Designing a minibinder for a PUA domain-containing protein

The target is a PUA domain-containing protein from Haloarculaceae, possibly one domain of it: MTDRELRGLRRSADYQFGRGAGATLFTPADDLEVTHTSSGRPRQVHDGDGRVVTYGNDGRFRLGPAGGTRLADGFAAPRHRVVVGDESEPFVREGRNVFAKFVQRADPELRPGDEVLVMHAEGTLLAVGRAELPGDGMGDFETGMAVKVRQGIEG

The starting design is a helical minibinder of 63 residues: DEIEKLAKEAVKKYAKKYKDFDDILEKAWDEVVQKLKKIFGKLSSKTFFKIYATLVKLIKELQ

In silico complex, binder last:
Amino acid sequence: MTDRELRGLRRSADYQFGRGAGATLFTPADDLEVTHTSSGRPRQVHDGDGRVVTYGNDGRFRLGPAGGTRLADGFAAPRHRVVVGDESEPFVREGRNVFAKFVQRADPELRPGDEVLVMHAEGTLLAVGRAELPGDGMGDFETGMAVKVRQGIEG
Amino acid sequence: DEIEKLAKEAVKKYAKKYKDFDDILEKAWDEVVQKLKKIFGKLSSKTFFKIYATLVKLIKELQ
């Protein structure tokens, strides 16, 4: 991975996730491996723990479990977070979606389509995925899916 | 009970239409919750979790 490519990835992450996300996701660069599409665009970034991000066709990052762990460590609550309780935890870890009724609280700035960290109420990362509902008032919906889980994280 | 009956009907219906576990679950959830609200009005949080757990169990059994 070139220095120019790394800077571009970091800037894109800052735009998507907020200031500091590029450093959070892509540091140290020596620990990272980038795969590319046939056209030479970045496709995935991995570290020693696994997939950090996939670069989607829409130009947005999708979090892998390693990326979710990095963001959870680098950003304080409530940023990027949807919080669930004990009854949801085993299903979320299996990769089941988070229904709105089971959300205890969420980052009020989340918008549908945003990448999210699904957290246990006690602070453990359970999954990464995508918000399907706005974060403000997310738990007030009685029907509907709040988060489409991409990958659960083993406990 | 009524949850089990409605969940079985919904899962059977949407498993014919969708392959993906989570697509089946989402559609069945919406249908079962809508139907139960028509019968009983407001549902408790415990009932919502029971619906969810029942649907997950039934879809796993089909797959």
């Amino acid at each position: 991975m070139t220095d120019r490519e790394l800077r571009g990835l970091r800037r894109s992450a800052d735009y998507q996730f907020g200031r500091g996300a590029g450093a959070t996701l892509f540091t140290p660069a020596d620990d990272l491996e980038v795969t590319h599409t046939s056209s030479g665009r970045p496709r995935q970034v991995h570290d020693g723990d696994g997939r950090v991000v996939t670069y989607g066709n829409d130009g947005r990052f999708r979090l892998g479990p390693a990326g979710g762990t990095r963001l959870a460590d680098g950003f304080a609550a409530p940023r990027h977070r949807v919080v669930v309780g004990d009854e949801s935890e085993p299903f979320v870890r299996e990769g089941r979606n988070v229904f709105a009724k089971f959300v205890q609280r969420a980052d009020p700035e989340l918008r549908p389509g945003d990448e999210v960290l699904v957290m246990h109420a006690e602070g453990t990362l359970l999954a990464v995925g995508r918000a399907e509902l706005p974060g403000d008032g997310m738990g007030d919906f009685e029907t509907g899916m709040a988060v489409k889980v991409r990958q659960g994280i083993e406990g | 009970d009524e949850i089990e009956k409605l969940a079985k009907e919904a899962v059977k219906k949407y498993a014919k239409k969708y392959k993906d576990f989570d697509d089946i679950l989402e559609k069945a959830w919406d249908e079962v919750v809508q139907k139960l609200k028509k019968i009983f009005g407001k549902l408790s949080s415990k009932t919502f979790f029971k619906i969810y757990a029942t649907l997950v169990k039934l879809i796993k059994e089909l797959q």

The site on the target combines helical residues (E87, S88, F91, E94, K101, F102) with loop residues (G95, R96, N97, F99, E142, T143, M145). From binder helix 2, F21 lies against target R96, L25 and W29 meet target F99, and W29 also reaches target F102. From binder helix 3, F48, F49, Y52 and V56 together cover target E87, F91, F99, K101 and F102. Binder D22, K37 and K60 form salt bridges with target R96, E142 and E94, respectively.

All structures and binding effects here are computed, not measured, and may be mistaken. Every substitution is in the binder, and each mutant is built from and compared with the incumbent, the best design so far.

1. With D30L and F48K, the binder is expected to bind about as tightly. On helix 2, D30 only grazes target T143 and G144, whereas leucine rests against T143. On helix 3, F48 lies against target K101 and F102, whereas lysine brings a like charge near K101. A small gain may offset a small loss, or neither may matter much. The starting design remains the incumbent.

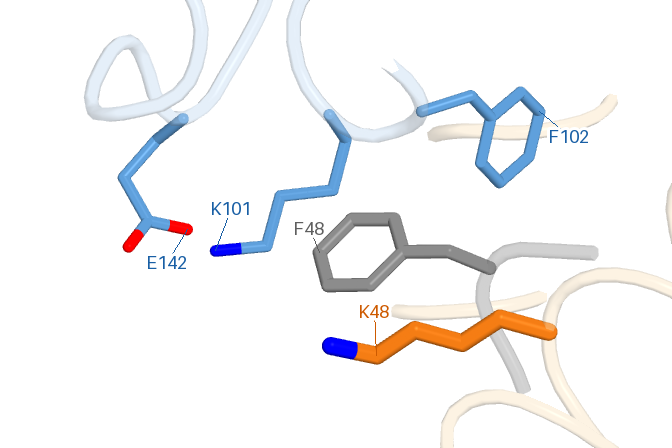
F48K is shown with target K101, F102 and E142, with the old side chain gray, the new one orange and target residues blue. The close-ups each come from a single predicted structure, whose polar contacts are dashed; the description keeps to bonds found in a majority of the models.

2. Predicted binding under K60L is impaired. The lysine on helix 3 forms a salt bridge with target E94, which leucine cannot make, and the mutant has no reliable docking position. Since this is the only substitution, it suggests that a positive charge here is useful. K60 stays.

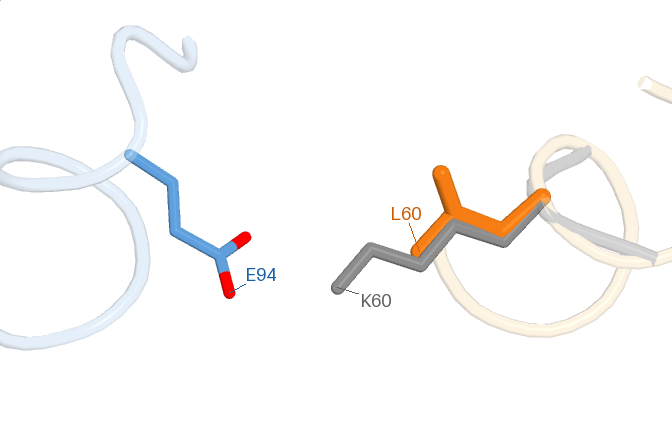
K60L is shown near target E94, with the mutant laid onto the incumbent's pose.

3. With F21M, L25K, V33T and F49L, the modelled complex seems more loosely bound. In the incumbent, F21 meets target R96, L25 meets target F99, V33 brushes target T143, and F49 meets target E87 and F102. The mutant cannot be placed with confidence, so its contacts are unknown. Removing aromatic rings and setting a charge against F99 could each be costly, but their effects cannot be separated. None is kept.

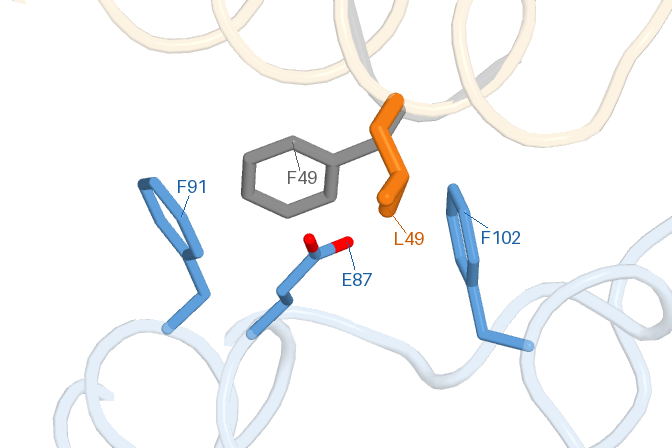
F49L is shown with target E87, F91 and F102, with the mutant laid onto the incumbent's pose.

4. With D22Y, E26V, W29M and F48H, the binder is expected to bind less tightly. Tyrosine cannot reproduce the salt bridge from D22 to target R96, and methionine lacks the broad ring that W29 lays on target F99 and F102. E26 has only a slight contact with target F99 and M145, while F48 adjoins target K101 and F102. No dependable pose emerges to show which change matters, and the incumbent stands.

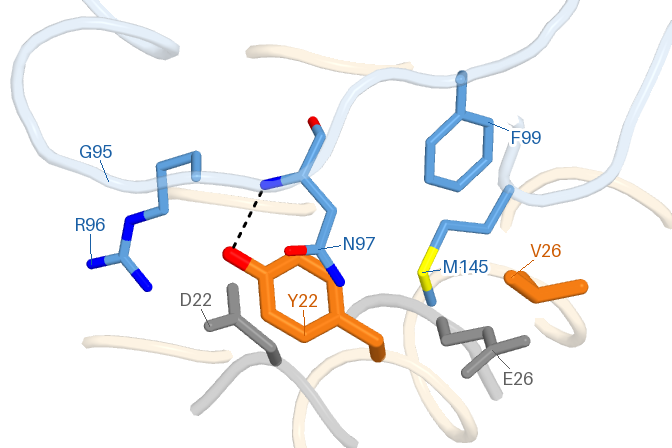
D22Y and E26V are shown with target G95, R96, N97, F99 and M145.

5. Predicted binding under F21D, E26P, F48V and A53L is weakened. The mutant replaces the ring against target R96, shrinks the side chain against target K101 and F102, and enlarges an alanine that skims target F91. It also puts proline within helix 2, where the missing backbone hydrogen bond may distort the helix. Its placement is uncertain, so that explanation is tentative. The mutant is discarded.

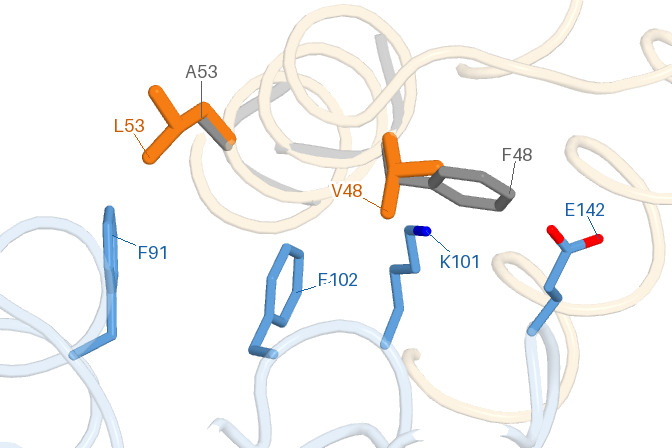
F48V and A53L are shown with target F91, K101, F102 and E142, with the mutant laid onto the incumbent's pose.

6. With E26W and D30Q, the computed complex seems looser. Both original residues sit on helix 2 at the margin of the interface, E26 near target F99 and M145, and D30 near target T143 and G144. Tryptophan may be too bulky here, but the mutant has no trustworthy pose, and such light contacts do not explain the loss. Neither substitution is retained.

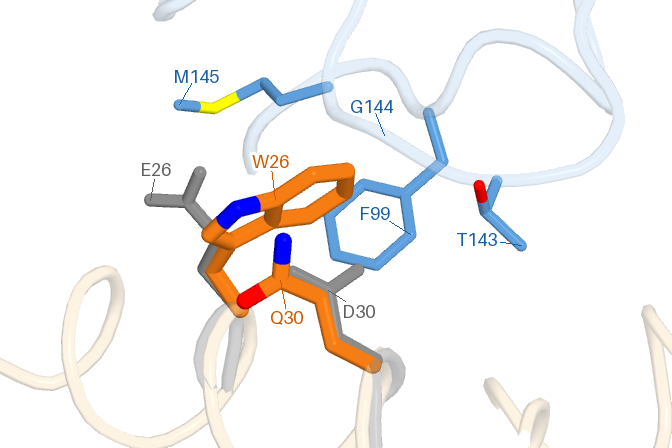
E26W and D30Q are shown with target F99, T143, G144 and M145, with the mutant laid onto the incumbent's pose.

7. With F49M and A53K, the binder is expected to bind far more tightly. Methionine keeps the contacts that phenylalanine makes with target E87 and F102, perhaps fitting more easily because it is flexible. Lysine lies against target F91, which alanine scarcely reaches. Its long hydrocarbon stem suits an aromatic face and leaves its charged tip free for a polar partner. The gain belongs to the pair, since neither is tested alone, and this mutant becomes the incumbent.

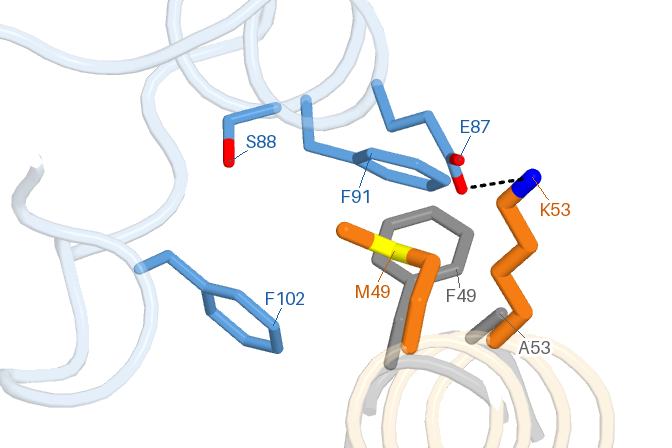
F49M and A53K are shown with target E87, S88, F91 and F102.

8. Predicted binding under D22Y and L25K is severely impaired. In the incumbent, D22 forms its salt bridge with target R96 and also touches target N97, while L25 rests on target F99. The mutant does not dock convincingly. Both substitutions have appeared in earlier unfavorable mutants, which suggests that the acid, the nonpolar side chain or both are important. D22 and L25 stay.

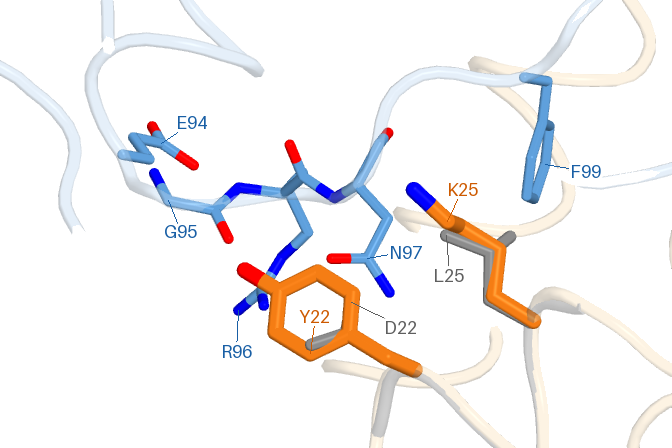
D22Y and L25K are shown with target E94, G95, R96, N97 and F99, with the mutant laid onto the incumbent's pose.

9. With E26K, the modelled complex seems more tightly bound. The incumbent's glutamate contacts target M145, and lysine contacts both M145 and target F99, although binder W29 loses its contact with target K101. No new salt bridge appears, so the benefit may come from how the side chain lies over these nonpolar residues. K26 is carried forward.

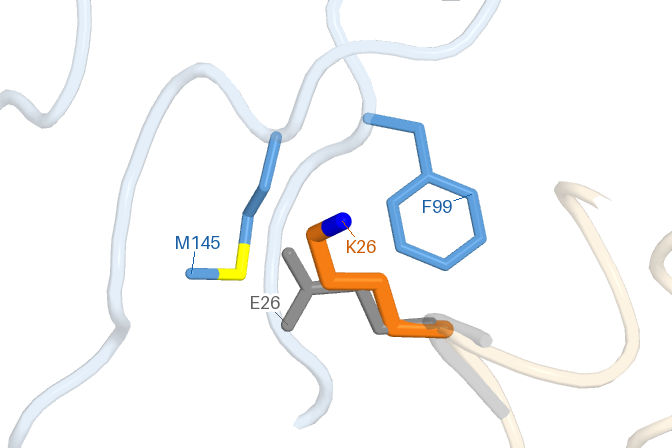
E26K is shown with target F99 and M145.

10. With F21E, F48W, K53N and V56I, the binder is expected to bind far less tightly. By now the incumbent's K53 forms a salt bridge with target E87 as well as touching target F91, and the short, neutral asparagine cannot fill both roles. The mutant also loses the ring against target R96, adds bulk beside target K101, F102 and E142, and enlarges the valine on F91. Without a credible pose, no single cause can be assigned. The incumbent is unchanged.

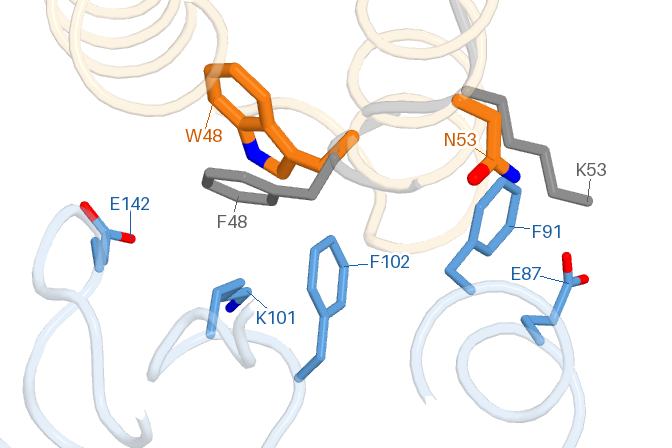
F48W and K53N are shown with target E87, F91, K101, F102 and E142, with the mutant laid onto the incumbent's pose.

11. Predicted binding under K26E and K60R is greatly reduced. K26E undoes the previous gain beside target F99 and M145, while K60R keeps the positive charge that pairs with target E94. The mutant's position on the target is unresolved, and the old contacts do not account for so large a drop. The pair is not adopted.

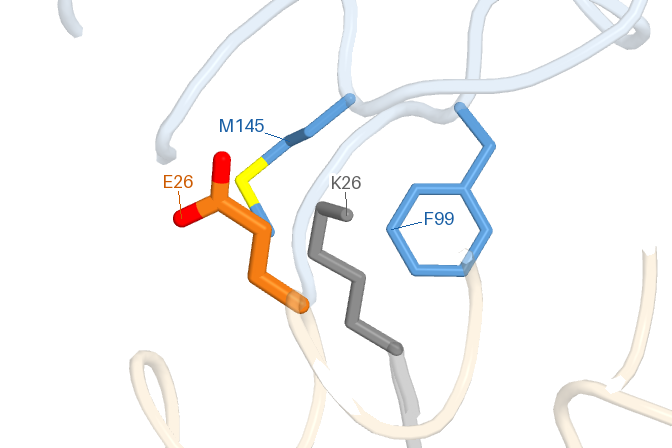
K26E is shown with target F99 and M145.

12. With D30Q, the computed complex seems much more loosely bound. D30 only brushes target T143, yet the longer, neutral glutamine leaves the model without a settled pose. The contacts offer no explanation, and the incumbent keeps D30.

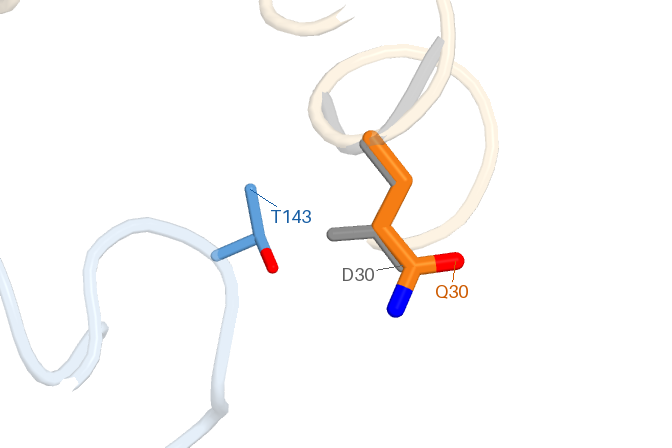
D30Q is shown near target T143, with the mutant laid onto the incumbent's pose.

13. With K26E, D30Q, F48S and K60R, the binder is expected to bind more tightly. E26 keeps the contacts with target F99 and M145, Q30 still only grazes target T143, and R60 preserves the salt bridge to target E94. Serine touches target K101 and F102, as F48 does, but no longer reaches target E142. Elsewhere, binder W29 gains contacts with K101 and T143, and binder K37 settles against E142. This mutant unites the unfavorable substitutions of mutants 11 and 12 and adds only F48S, so the smaller side chain may let its neighbors seat more closely. F48S is never tested alone, however, and the effects may depend on one another. All four pass into the new incumbent.

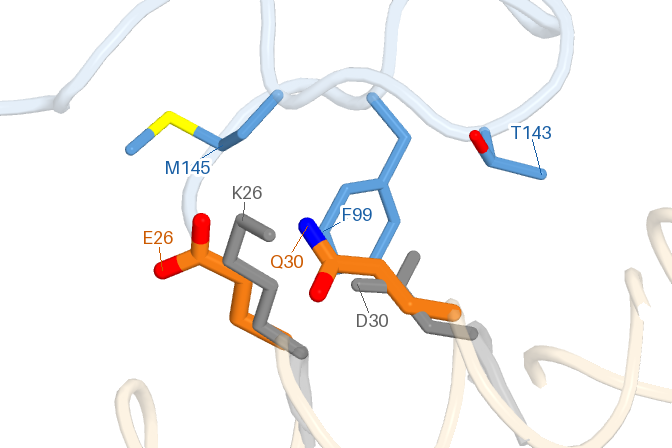
K26E and D30Q are shown with target F99, T143 and M145.

14. Predicted binding under F21L and M49A is sharply impaired. Leucine removes the aromatic face next to target R96, and alanine is probably too short to reach target E87 and F102 as methionine does. Either could leave a gap, though the mutant's docking is too uncertain to tell. F21 and M49 stay.

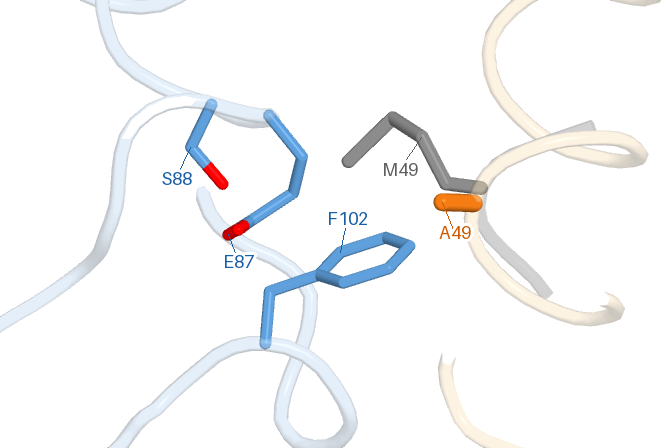
M49A is shown with target E87, S88 and F102.

15. With K42Y and M49E, the modelled complex seems far looser. In the incumbent, the loop residue K42 lightly touches target K101 and E142, and M49 lies against target E87 and F102. The mutant takes a different pose, in which Y42 rests on target D86 and forms a hydrogen bond with it, while E49 meets target P90. An acid beside E87 and the nonpolar F102 plausibly disfavors the original arrangement, and the new contacts do not appear to compensate. The mutant is set aside.

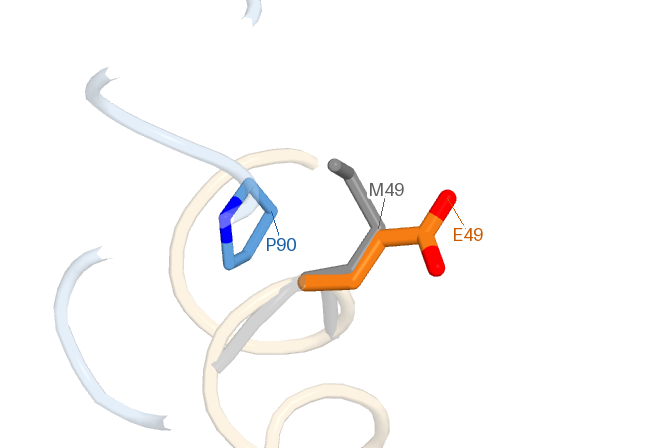
M49E is shown near target P90, with the incumbent laid onto the mutant's pose.

16. With K42E and K53F, the binder is expected to bind much less tightly. K42E reverses a charge near target K101 and E142. Phenylalanine at position 53 might still touch target F91, but it cannot replace the salt bridge to target E87. No reliable pose is found, and either substitution could be responsible. The incumbent stands.

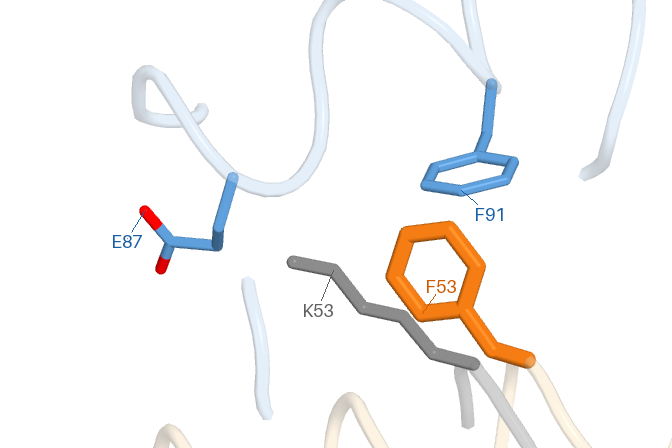
K53F is shown with target E87 and F91.

The best design overall is mutant 13, which has a confidently modelled interface and is predicted to bind far better than the start. It carries D30Q, F48S, F49M, A53K and K60R, with position 26 back to glutamate: DEIEKLAKEAVKKYAKKYKDFDDILEKAWQEVVQKLKKIFGKLSSKTSMKIYKTLVKLIRELQ

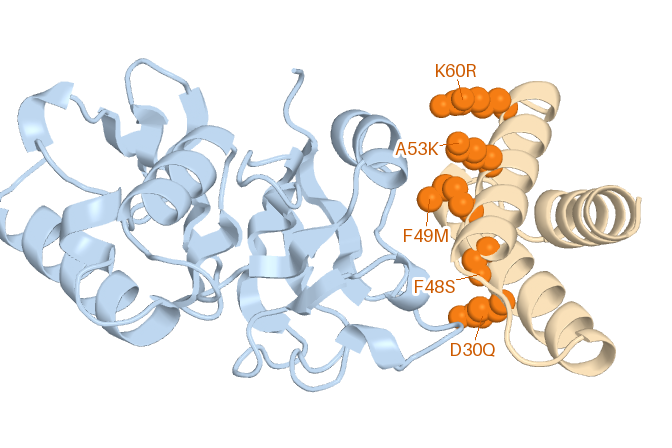
The whole final complex is shown with the target pale blue, the binder pale orange and the side chains that differ from the start as orange spheres.

The predictions favor a binder that covers the target's F91, F99 and F102 with aromatic or aliphatic side chains, here L25, W29, M49, Y52 and V56. Around this core they favor complementary charges: binder D22 against target R96, K37 against target E142, K53 against target E87, and a basic residue at 60 against target E94. Position 53 appears to suit a long side chain that can also lie across F91. Binder F21 rests on R96, and the backbone of binder L43 forms a hydrogen bond with target K101. Some of these roles rest on the modelled structure alone, as K37, L43 and Y52 are never varied.

At the margins, the predictions accept a small serine at binder position 48 in company with E26, Q30 and R60, and the preferences at 26 and 30 depend on the rest of the sequence. They argue against removing the positive charge at 60. Less firmly, because the substitutions come in groups, they also argue against losing the ring at 21, the acid at 22 or the lysine at 53, putting a charge at 25 or proline in helix 2, and making position 49 very small or acidic.